# Substitutions in a nanobody directed at a DUF3024 domain-containing protein

The surface covered by the nanobody on its target, a DUF3024 domain-containing protein from Alteromonadales, comprised strands rich in aromatic residues, their neighbouring loops, the edge of a helix and the C-terminal tail. No binding measurements entered this work, and all structures and outcomes were predicted.

Target sequence: MKITNVVKDSVNQEASDLINNTLKPRYIKHEIENNFSNQLFDISLKWRGSSLYFLAKYNCVAENAISPTFESKFARLVFVGDNRFNLSYMRHTDKWFELHSGLSSKECFKAIEAQPYFVV

Starting nanobody sequence: EVQLVESGGGLVKPGGSLRLSCAASGFTISSYAMAWFRQAPGKEREFVSAIFREGVTEYADSVKGRFTISRDNAKNSLYLQMNSLRAEDTAVYYCARSSGVLGGLKEEFFVYWGQGTLVTVSS

Predicted structure:
Amino acid sequence: MKITNVVKDSVNQEASDLINNTLKPRYIKHEIENNFSNQLFDISLKWRGSSLYFLAKYNCVAENAISPTFESKFARLVFVGDNRFNLSYMRHTDKWFELHSGLSSKECFKAIEAQPYFVV
Amino acid sequence: EVQLVESGGGLVKPGGSLRLSCAASGFTISSYAMAWFRQAPGKEREFVSAIFREGVTEYADSVKGRFTISRDNAKNSLYLQMNSLRAEDTAVYYCARSSGVLGGLKEEFFVYWGQGTLVTVSS
């Protein structure tokens, strides 16, 4: 299913609003609870074809870290036509698991905000 | 001060059962995803089971149907009921609390760990 640029731009704006108005204020913290914790510093989006990925970006606190930062993809929307999407989260197996099929973009973003699978 | 203290490990024969407990202090257990991990001698630590904040559970395929994770919010405690135990379940079992951030049930997102309790399954 090929997503149109109009739909893609609209979904991207809605996703950006979720990130900026809800997710960043809620999850990006000024203080670390302990002496050992990777620190969330950004949340961003990436399109690959007709799929939209949500990424959490972390600073590494380990002295010998190979990289000062890393990313974790935590949500994926796959366009399936008729302005509908399949919503997945990343399982502990590093495999996507489809939670919901055939959702509107608004429904997907409500689920990302509210459902437990996206926050650990 | 956040603390997690596991108990309930021991020696059990194949096919037997054990119940592990994890007493949490310094935080409210229902505010975070909680998990059990295990580490067999000479192997990497691996995910066993988790319970999300809202009570939804996940299991490693190797333990699904045999192990049950639960929590008692009044006692601020996490449990792992282990049934139909097998030799390959032999490991040190760790209780862990998540960082409360976006991500998955990966080890790097668990920031507080207990010292572990040993489970040995042997004839």

Each candidate was compared with the parent sequence, the best design at that point. All substitutions were made in the binder's complementarity-determining regions (CDRs).

## Val101→Gly

The predicted effect of Val101→Gly in CDR3 was that binding became much stronger. The starting design had no reliable placement on the target, whereas this candidate docked with a backbone hydrogen bond between Gly101 and target Val120. This spot may have been poorly suited to a purely hydrophobic side chain, although there were no starting contacts to compare. The candidate became the parent sequence.

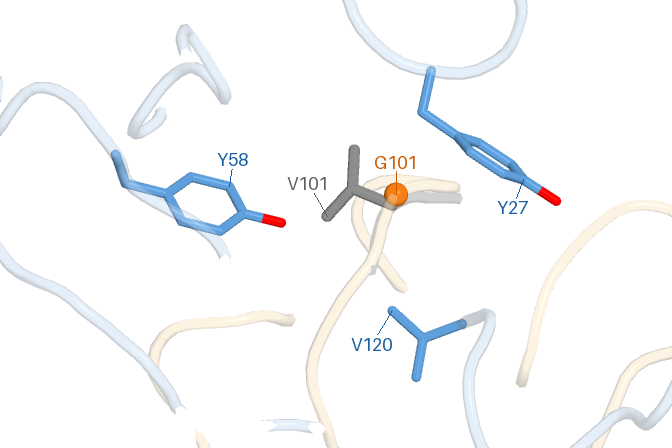
Val101→Gly is shown with target Tyr27, Tyr58 and Val120, with the old side chain in gray, the new residue in orange and the target residues in blue. The close-ups each come from a single predicted structure, whose polar contacts are dashed; the text follows the consensus of the predictions, so the two can differ.

## Gly103→Tyr and Leu105→Ser

With Gly103→Tyr and Leu105→Ser in CDR3, predicted binding worsened sharply. Gly103 had lain just within reach of target Ser72, Phe74, Tyr117, Phe118 and Val120, and Leu105 had grazed target His92 and Val120. The candidate could not be placed reliably and was discarded. Tyrosine may have crowded a space suited to glycine, but the two effects were not separated.

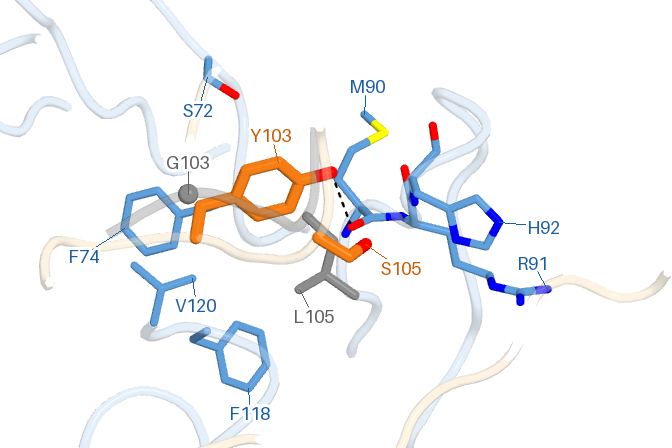
Gly103→Tyr and Leu105→Ser are shown with target Ser72, Phe74, His92, Phe118 and Val120.

## Ala33→Leu and Glu108→Arg

The computed binding outcome for Ala33→Leu in CDR1 and Glu108→Arg in CDR3, relative to the parent sequence, was a loss. Leu33 still packed against target Val120 but lacked alanine's backbone hydrogen bond to it, while binder Gly100 gained one. Arg108 rested on target Phe70, as glutamate had. Packing elsewhere was both gained and lost, so the contacts gave no clear explanation. The pair was not retained.

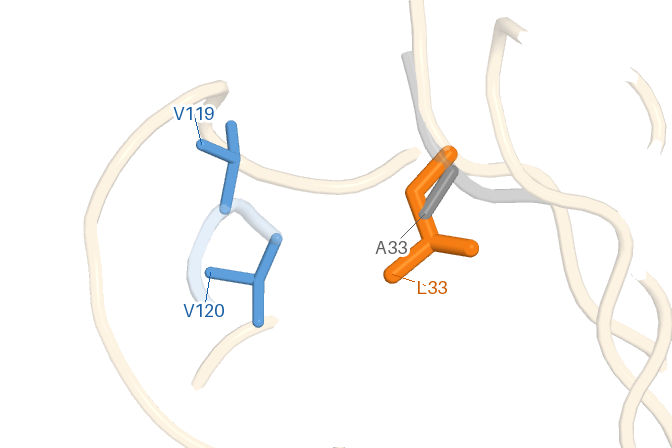
Ala33→Leu is shown with target Val119 and Val120.

## Glu58→Trp and Tyr112→Lys

Glu58→Trp in CDR2 and Tyr112→Lys in CDR3 were expected to make binding much weaker. Glu58 had formed a salt bridge with target Arg91 and hydrogen bonds to target Tyr89 and His92. Tyr112 had packed against target Glu33 and Phe36 and hydrogen-bonded to target Asn34. No credible complex remained, plausibly through loss of the carboxylate, the aromatic ring or both, and the parent sequence stood.

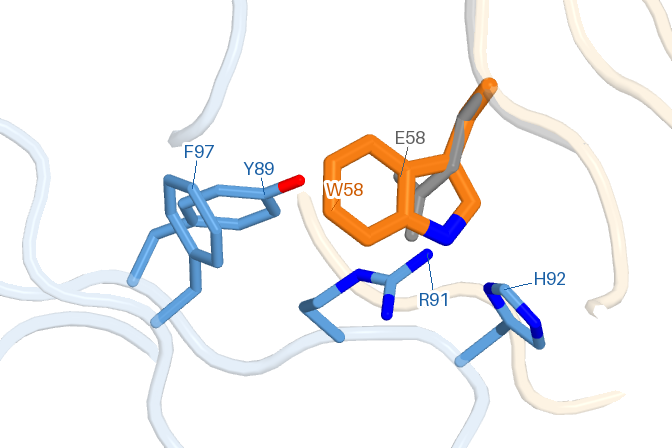
Glu58→Trp, laid onto the parent's pose, is shown with target Tyr89, Arg91, His92 and Phe97.

## Ala33→Phe

For Ala33→Phe alone, modelled binding worsened greatly. Alanine had held its methyl group against target Val120 while the two backbones shared a hydrogen bond. With phenylalanine, no dependable binding mode was found, which suggested too little room for a ring beside the target's terminal residue. Ala33 stayed in the parent sequence.

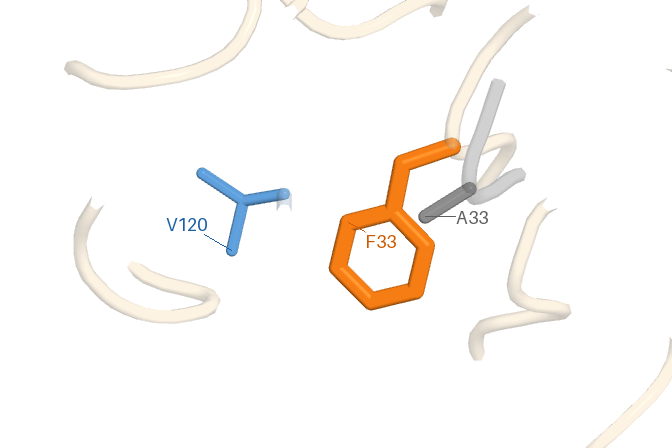
Ala33→Phe is shown with target Val120.

## Ala33→Val and Phe52→Tyr

Against the parent sequence, the predicted binding outcome for Ala33→Val in CDR1 and Phe52→Tyr in CDR2 was a gain. Val33 kept the packing against target Val120 but lost the backbone hydrogen bond, which binder Gly100 now supplied. Tyr52 lay against target Pro116 and Tyr117, as phenylalanine had. Binder Asp61 gained a salt bridge with target Arg91, and binder Lys106 shifted its packing from target Asp94 to His92. These modest enlargements may have seated the nanobody better, although neither could be credited alone. Both were carried forward.

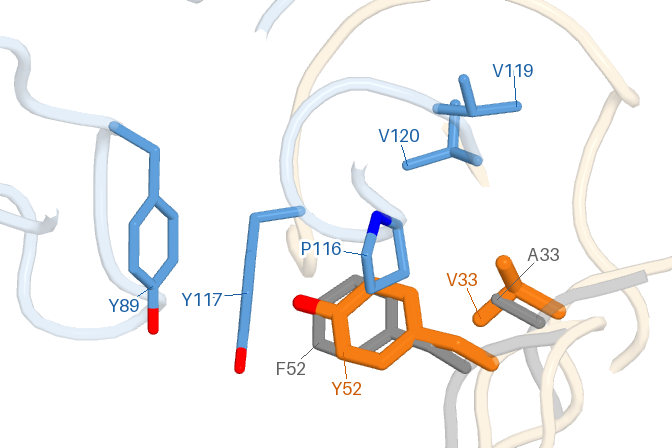
Phe52→Tyr and Ala33→Val are shown with target Tyr89, Pro116, Tyr117, Val119 and Val120.

## Tyr52→Phe and Phe109→Tyr

The expected effect of Tyr52→Phe in CDR2 and Phe109→Tyr in CDR3 was much weaker binding. Tyr52 had contacted target Pro116 and Tyr117, and Phe109 had nestled among target Tyr58, Phe70, Ser72 and Val120. The candidate lacked a convincing orientation and was dropped. Because an earlier parent had docked with Phe52, burial of a hydroxyl at binder position 109 seemed the likelier cause, though it was not isolated.

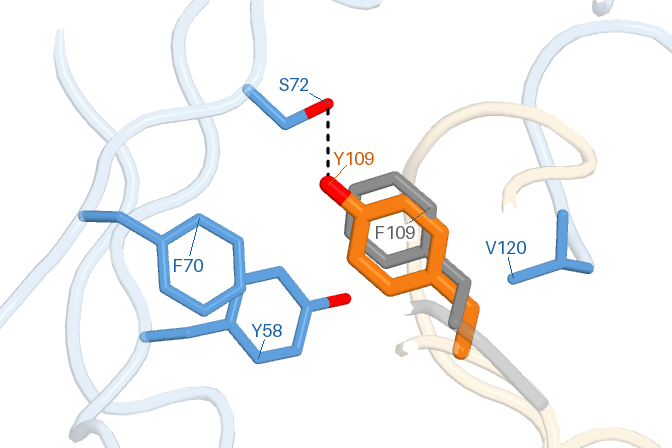
Phe109→Tyr is shown with target Tyr58, Phe70, Ser72 and Val120.

## Tyr52→Met and Val111→Leu

When Tyr52→Met in CDR2 was combined with Val111→Leu in CDR3, predicted binding worsened markedly. The parent's ring had covered target Pro116 and Tyr117, and its valine had touched target Ser37, but the candidate's contacts could not be assigned with confidence. Flexible methionine may have replaced a flat ring poorly, or the longer leucine may have crowded the target loop. Neither was kept.

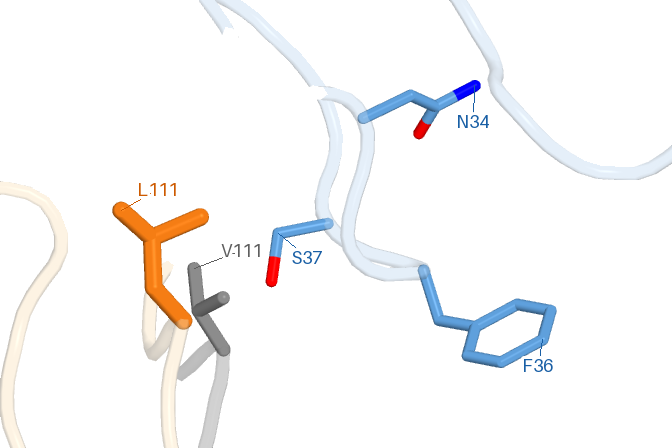
Val111→Leu is shown with target Asn34, Phe36 and Ser37.

## Glu54→Asn and Gly101→Trp

The modelled binding outcome for Glu54→Asn in CDR2 and Gly101→Trp in CDR3 was a large loss. Glu54 had leaned on target Pro116, and Gly101 had bonded to the backbone of target Val120. No trustworthy complex emerged, and the pair was rejected. The bulky indole may have obstructed the approach of the two backbones, although a contribution from Asn54 could not be excluded.

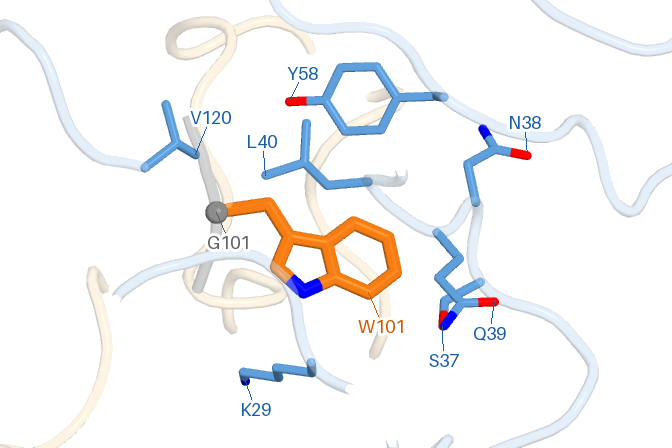
Gly101→Trp is shown with target Asn38, Leu40, Tyr58 and Val120.

## Gly101→Val and Leu102→Phe

Gly101→Val and Leu102→Phe in CDR3 were predicted to make binding much weaker. Val101 kept the backbone bond to target Val120 and added packing against target Tyr58. Phe102 retained leucine's contacts with target Tyr27, Ile43, Phe74 and Val119 and also reached target Leu23, Leu40 and Ala56. However, binder Ser98 and Gly103 lost their hydrogen bonds to the backbone of target Val120 and Phe118, respectively, although binder Arg53 gained one to that of target Val119. The added bulk may have shifted CDR3 along the tail at a cost that extra packing did not repay. The parent sequence was unchanged.

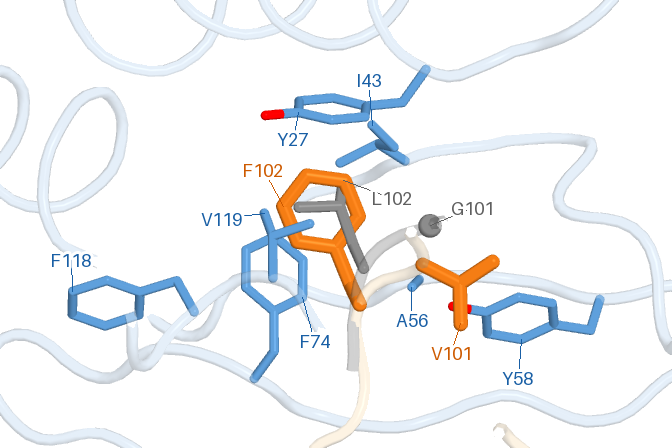
Leu102→Phe and Gly101→Val are shown with target Tyr27, Ile43, Ala56, Tyr58, Phe74 and Val119.

## Gly101→Glu and Leu105→Met

With Gly101→Glu and Leu105→Met in CDR3, computed binding worsened severely. Gly101 had hydrogen-bonded to target Val120, and Leu105 had only brushed target His92 and Val120. The candidate had no well-defined placement and was set aside. A partly buried charge at binder position 101 was a possible cause, but the effect of methionine was not separated from it.

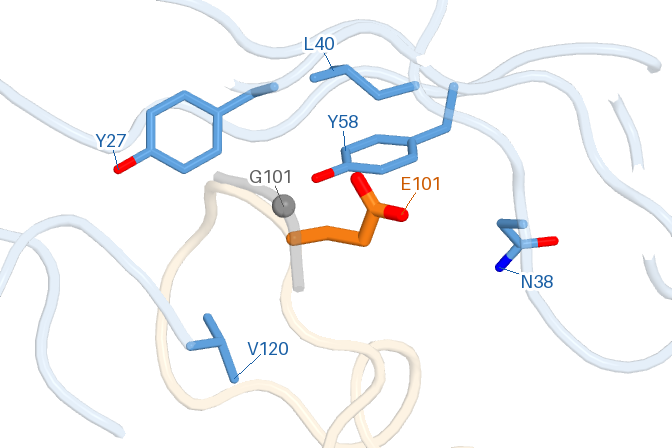
Gly101→Glu is shown with target Tyr27, Asn38, Leu40, Tyr58 and Val120.

## Phe109→Leu

Compared with the parent sequence, the predicted binding outcome for Phe109→Leu in CDR3 was essentially neutral. Leucine preserved the packing against target Tyr58, Phe70 and Val120 but no longer reached target Ser72. The backbone of binder Glu108 gained a hydrogen bond to target Asn38, while binder Lys106 lost its packing against target His92. Hydrophobic character thus appeared to matter more here than aromaticity. Phe109 was retained.

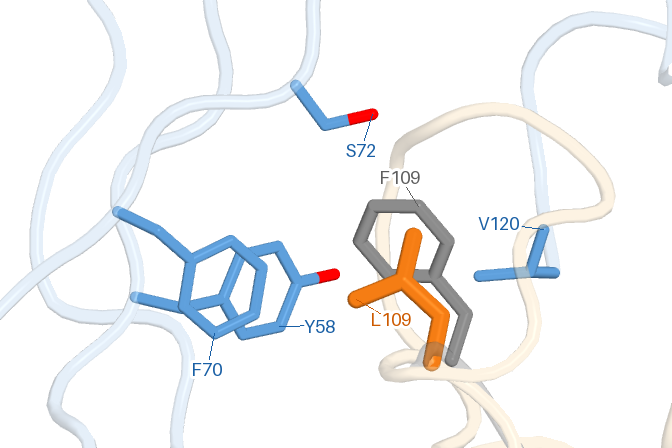
Phe109→Leu is shown with target Tyr58, Phe70, Ser72 and Val120.

## Gly101→Thr

The expected effect of Gly101→Thr in CDR3 was that binding became neither appreciably stronger nor weaker. Threonine kept the backbone bond to target Val120 and added packing and a hydrogen bond with target Tyr58, while binder Tyr112 lost its packing against target Glu33. Threonine resembles valine in shape, so its hydroxyl may have offset the cost of fitting a side chain here. Gly101 remained in the parent sequence.

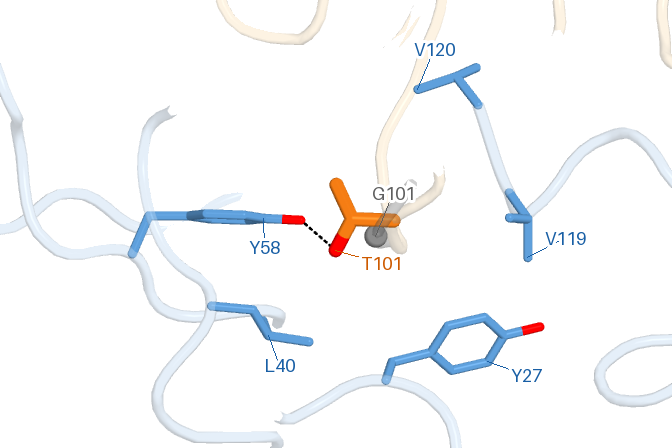
Gly101→Thr is shown with target Tyr27, Leu40, Tyr58, Val119 and Val120.

## Glu58→Val and Gly100→Trp

For Glu58→Val in CDR2 with Gly100→Trp in CDR3, modelled binding worsened greatly. Val58 merely grazed target Tyr117, forfeiting glutamate's interactions with target Tyr89, Arg91 and His92. Trp100 packed against target Tyr27 but lacked glycine's backbone bond to target Val120, and binder Ser98 and Gly103 also lost their bonds to the tail. Either set of polar losses could have accounted for the result, and the candidate was discarded.

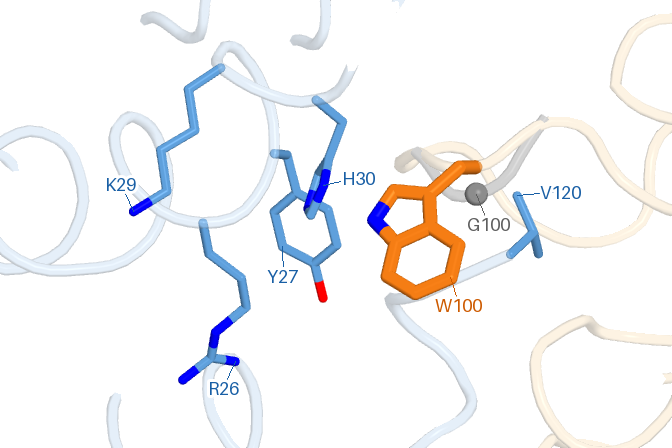
Gly100→Trp is shown with target Arg26, Tyr27, Lys29, His30 and Val120.

## Ser99→Gly and Glu108→Arg

The computed binding outcome for Ser99→Gly and Glu108→Arg in CDR3 was a gain over the parent sequence. Ser99 had lightly touched target Tyr58 and Val120, and glycine brushed only the latter. Arg108, like glutamate, lay against target Phe70. These contacts did not explain the improvement. Glycine may have eased the loop's conformation, or the charge reversal may have helped, although Arg108 had also appeared in an unfavorable pair with Leu33. Both substitutions were carried forward.

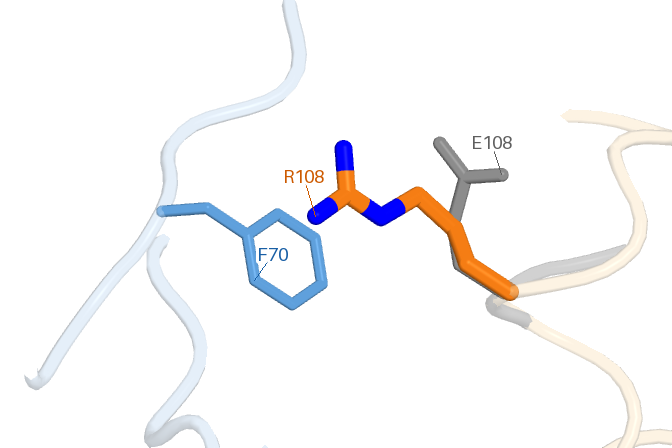
Glu108→Arg is shown with target Phe70.

## Tyr52→Val

The predicted effect of Tyr52→Val in CDR2 was much weaker binding. Tyrosine had packed against target Pro116 and Tyr117, and with valine the nanobody could no longer be docked reliably. Aromatic faces pack well against proline, and a short, branched side chain probably could not cover the same surface. Tyr52 was retained.

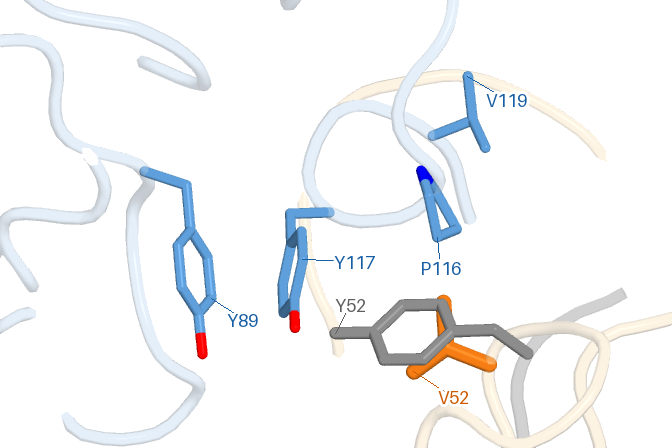
Tyr52→Val is shown with target Tyr89, Pro116, Tyr117 and Val119.

## Final design and preferences of the target

The best design carried Ala33→Val, Phe52→Tyr, Ser99→Gly, Val101→Gly and Glu108→Arg. It was predicted to bind far better than the starting nanobody, with a confidently modelled interface.

Final nanobody sequence: EVQLVESGGGLVKPGGSLRLSCAASGFTISSYVMAWFRQAPGKEREFVSAIYREGVTEYADSVKGRFTISRDNAKNSLYLQMNSLRAEDTAVYYCARSGGGLGGLKERFFVYWGQGTLVTVSS

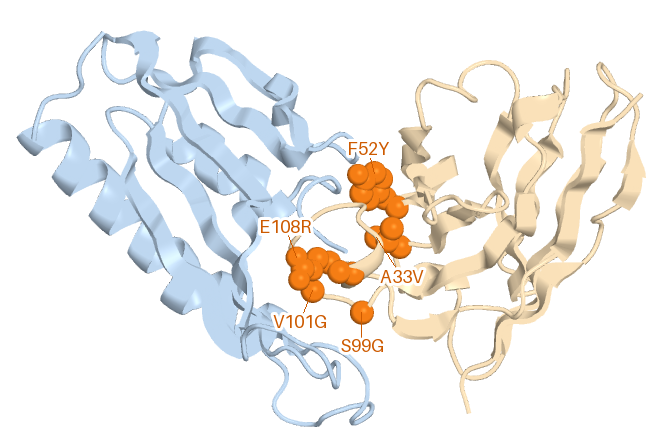
The final complex is shown with the target in pale blue, the binder in pale orange and the side chains that differ from the start as orange spheres.

The predictions favored a CDR3 that held the target's tail by its backbone, with binder Ser98, Gly100 and Gly101 bonded to target Val120 and binder Gly103 to target Phe118. Small residues suited this stretch, and threonine was tolerated at position 101. Hydrophobic side chains anchored the loop: Leu102 among target Tyr27, Ile43, Phe74 and Val119, and phenylalanine or leucine at position 109 against target Tyr58 and Phe70.

Around this core, the favored binder had a small hydrophobic residue at position 33, an aromatic ring at 52 against target Pro116 and Tyr117, acidic residues at 58 and 61 facing target Arg91, and Tyr112 against the target loop bearing Phe36. The clearest residues to avoid in the binder were phenylalanine at 33 and valine at 52 or 101. Paired substitutions argued, less directly, against bulky rings at positions 100 to 103, a negative charge at 101, a hydroxyl at 109 and removal of Glu58. Added packing was not favored where it came at the expense of hydrogen bonds from binder Ser98 and Gly103 to the target's tail.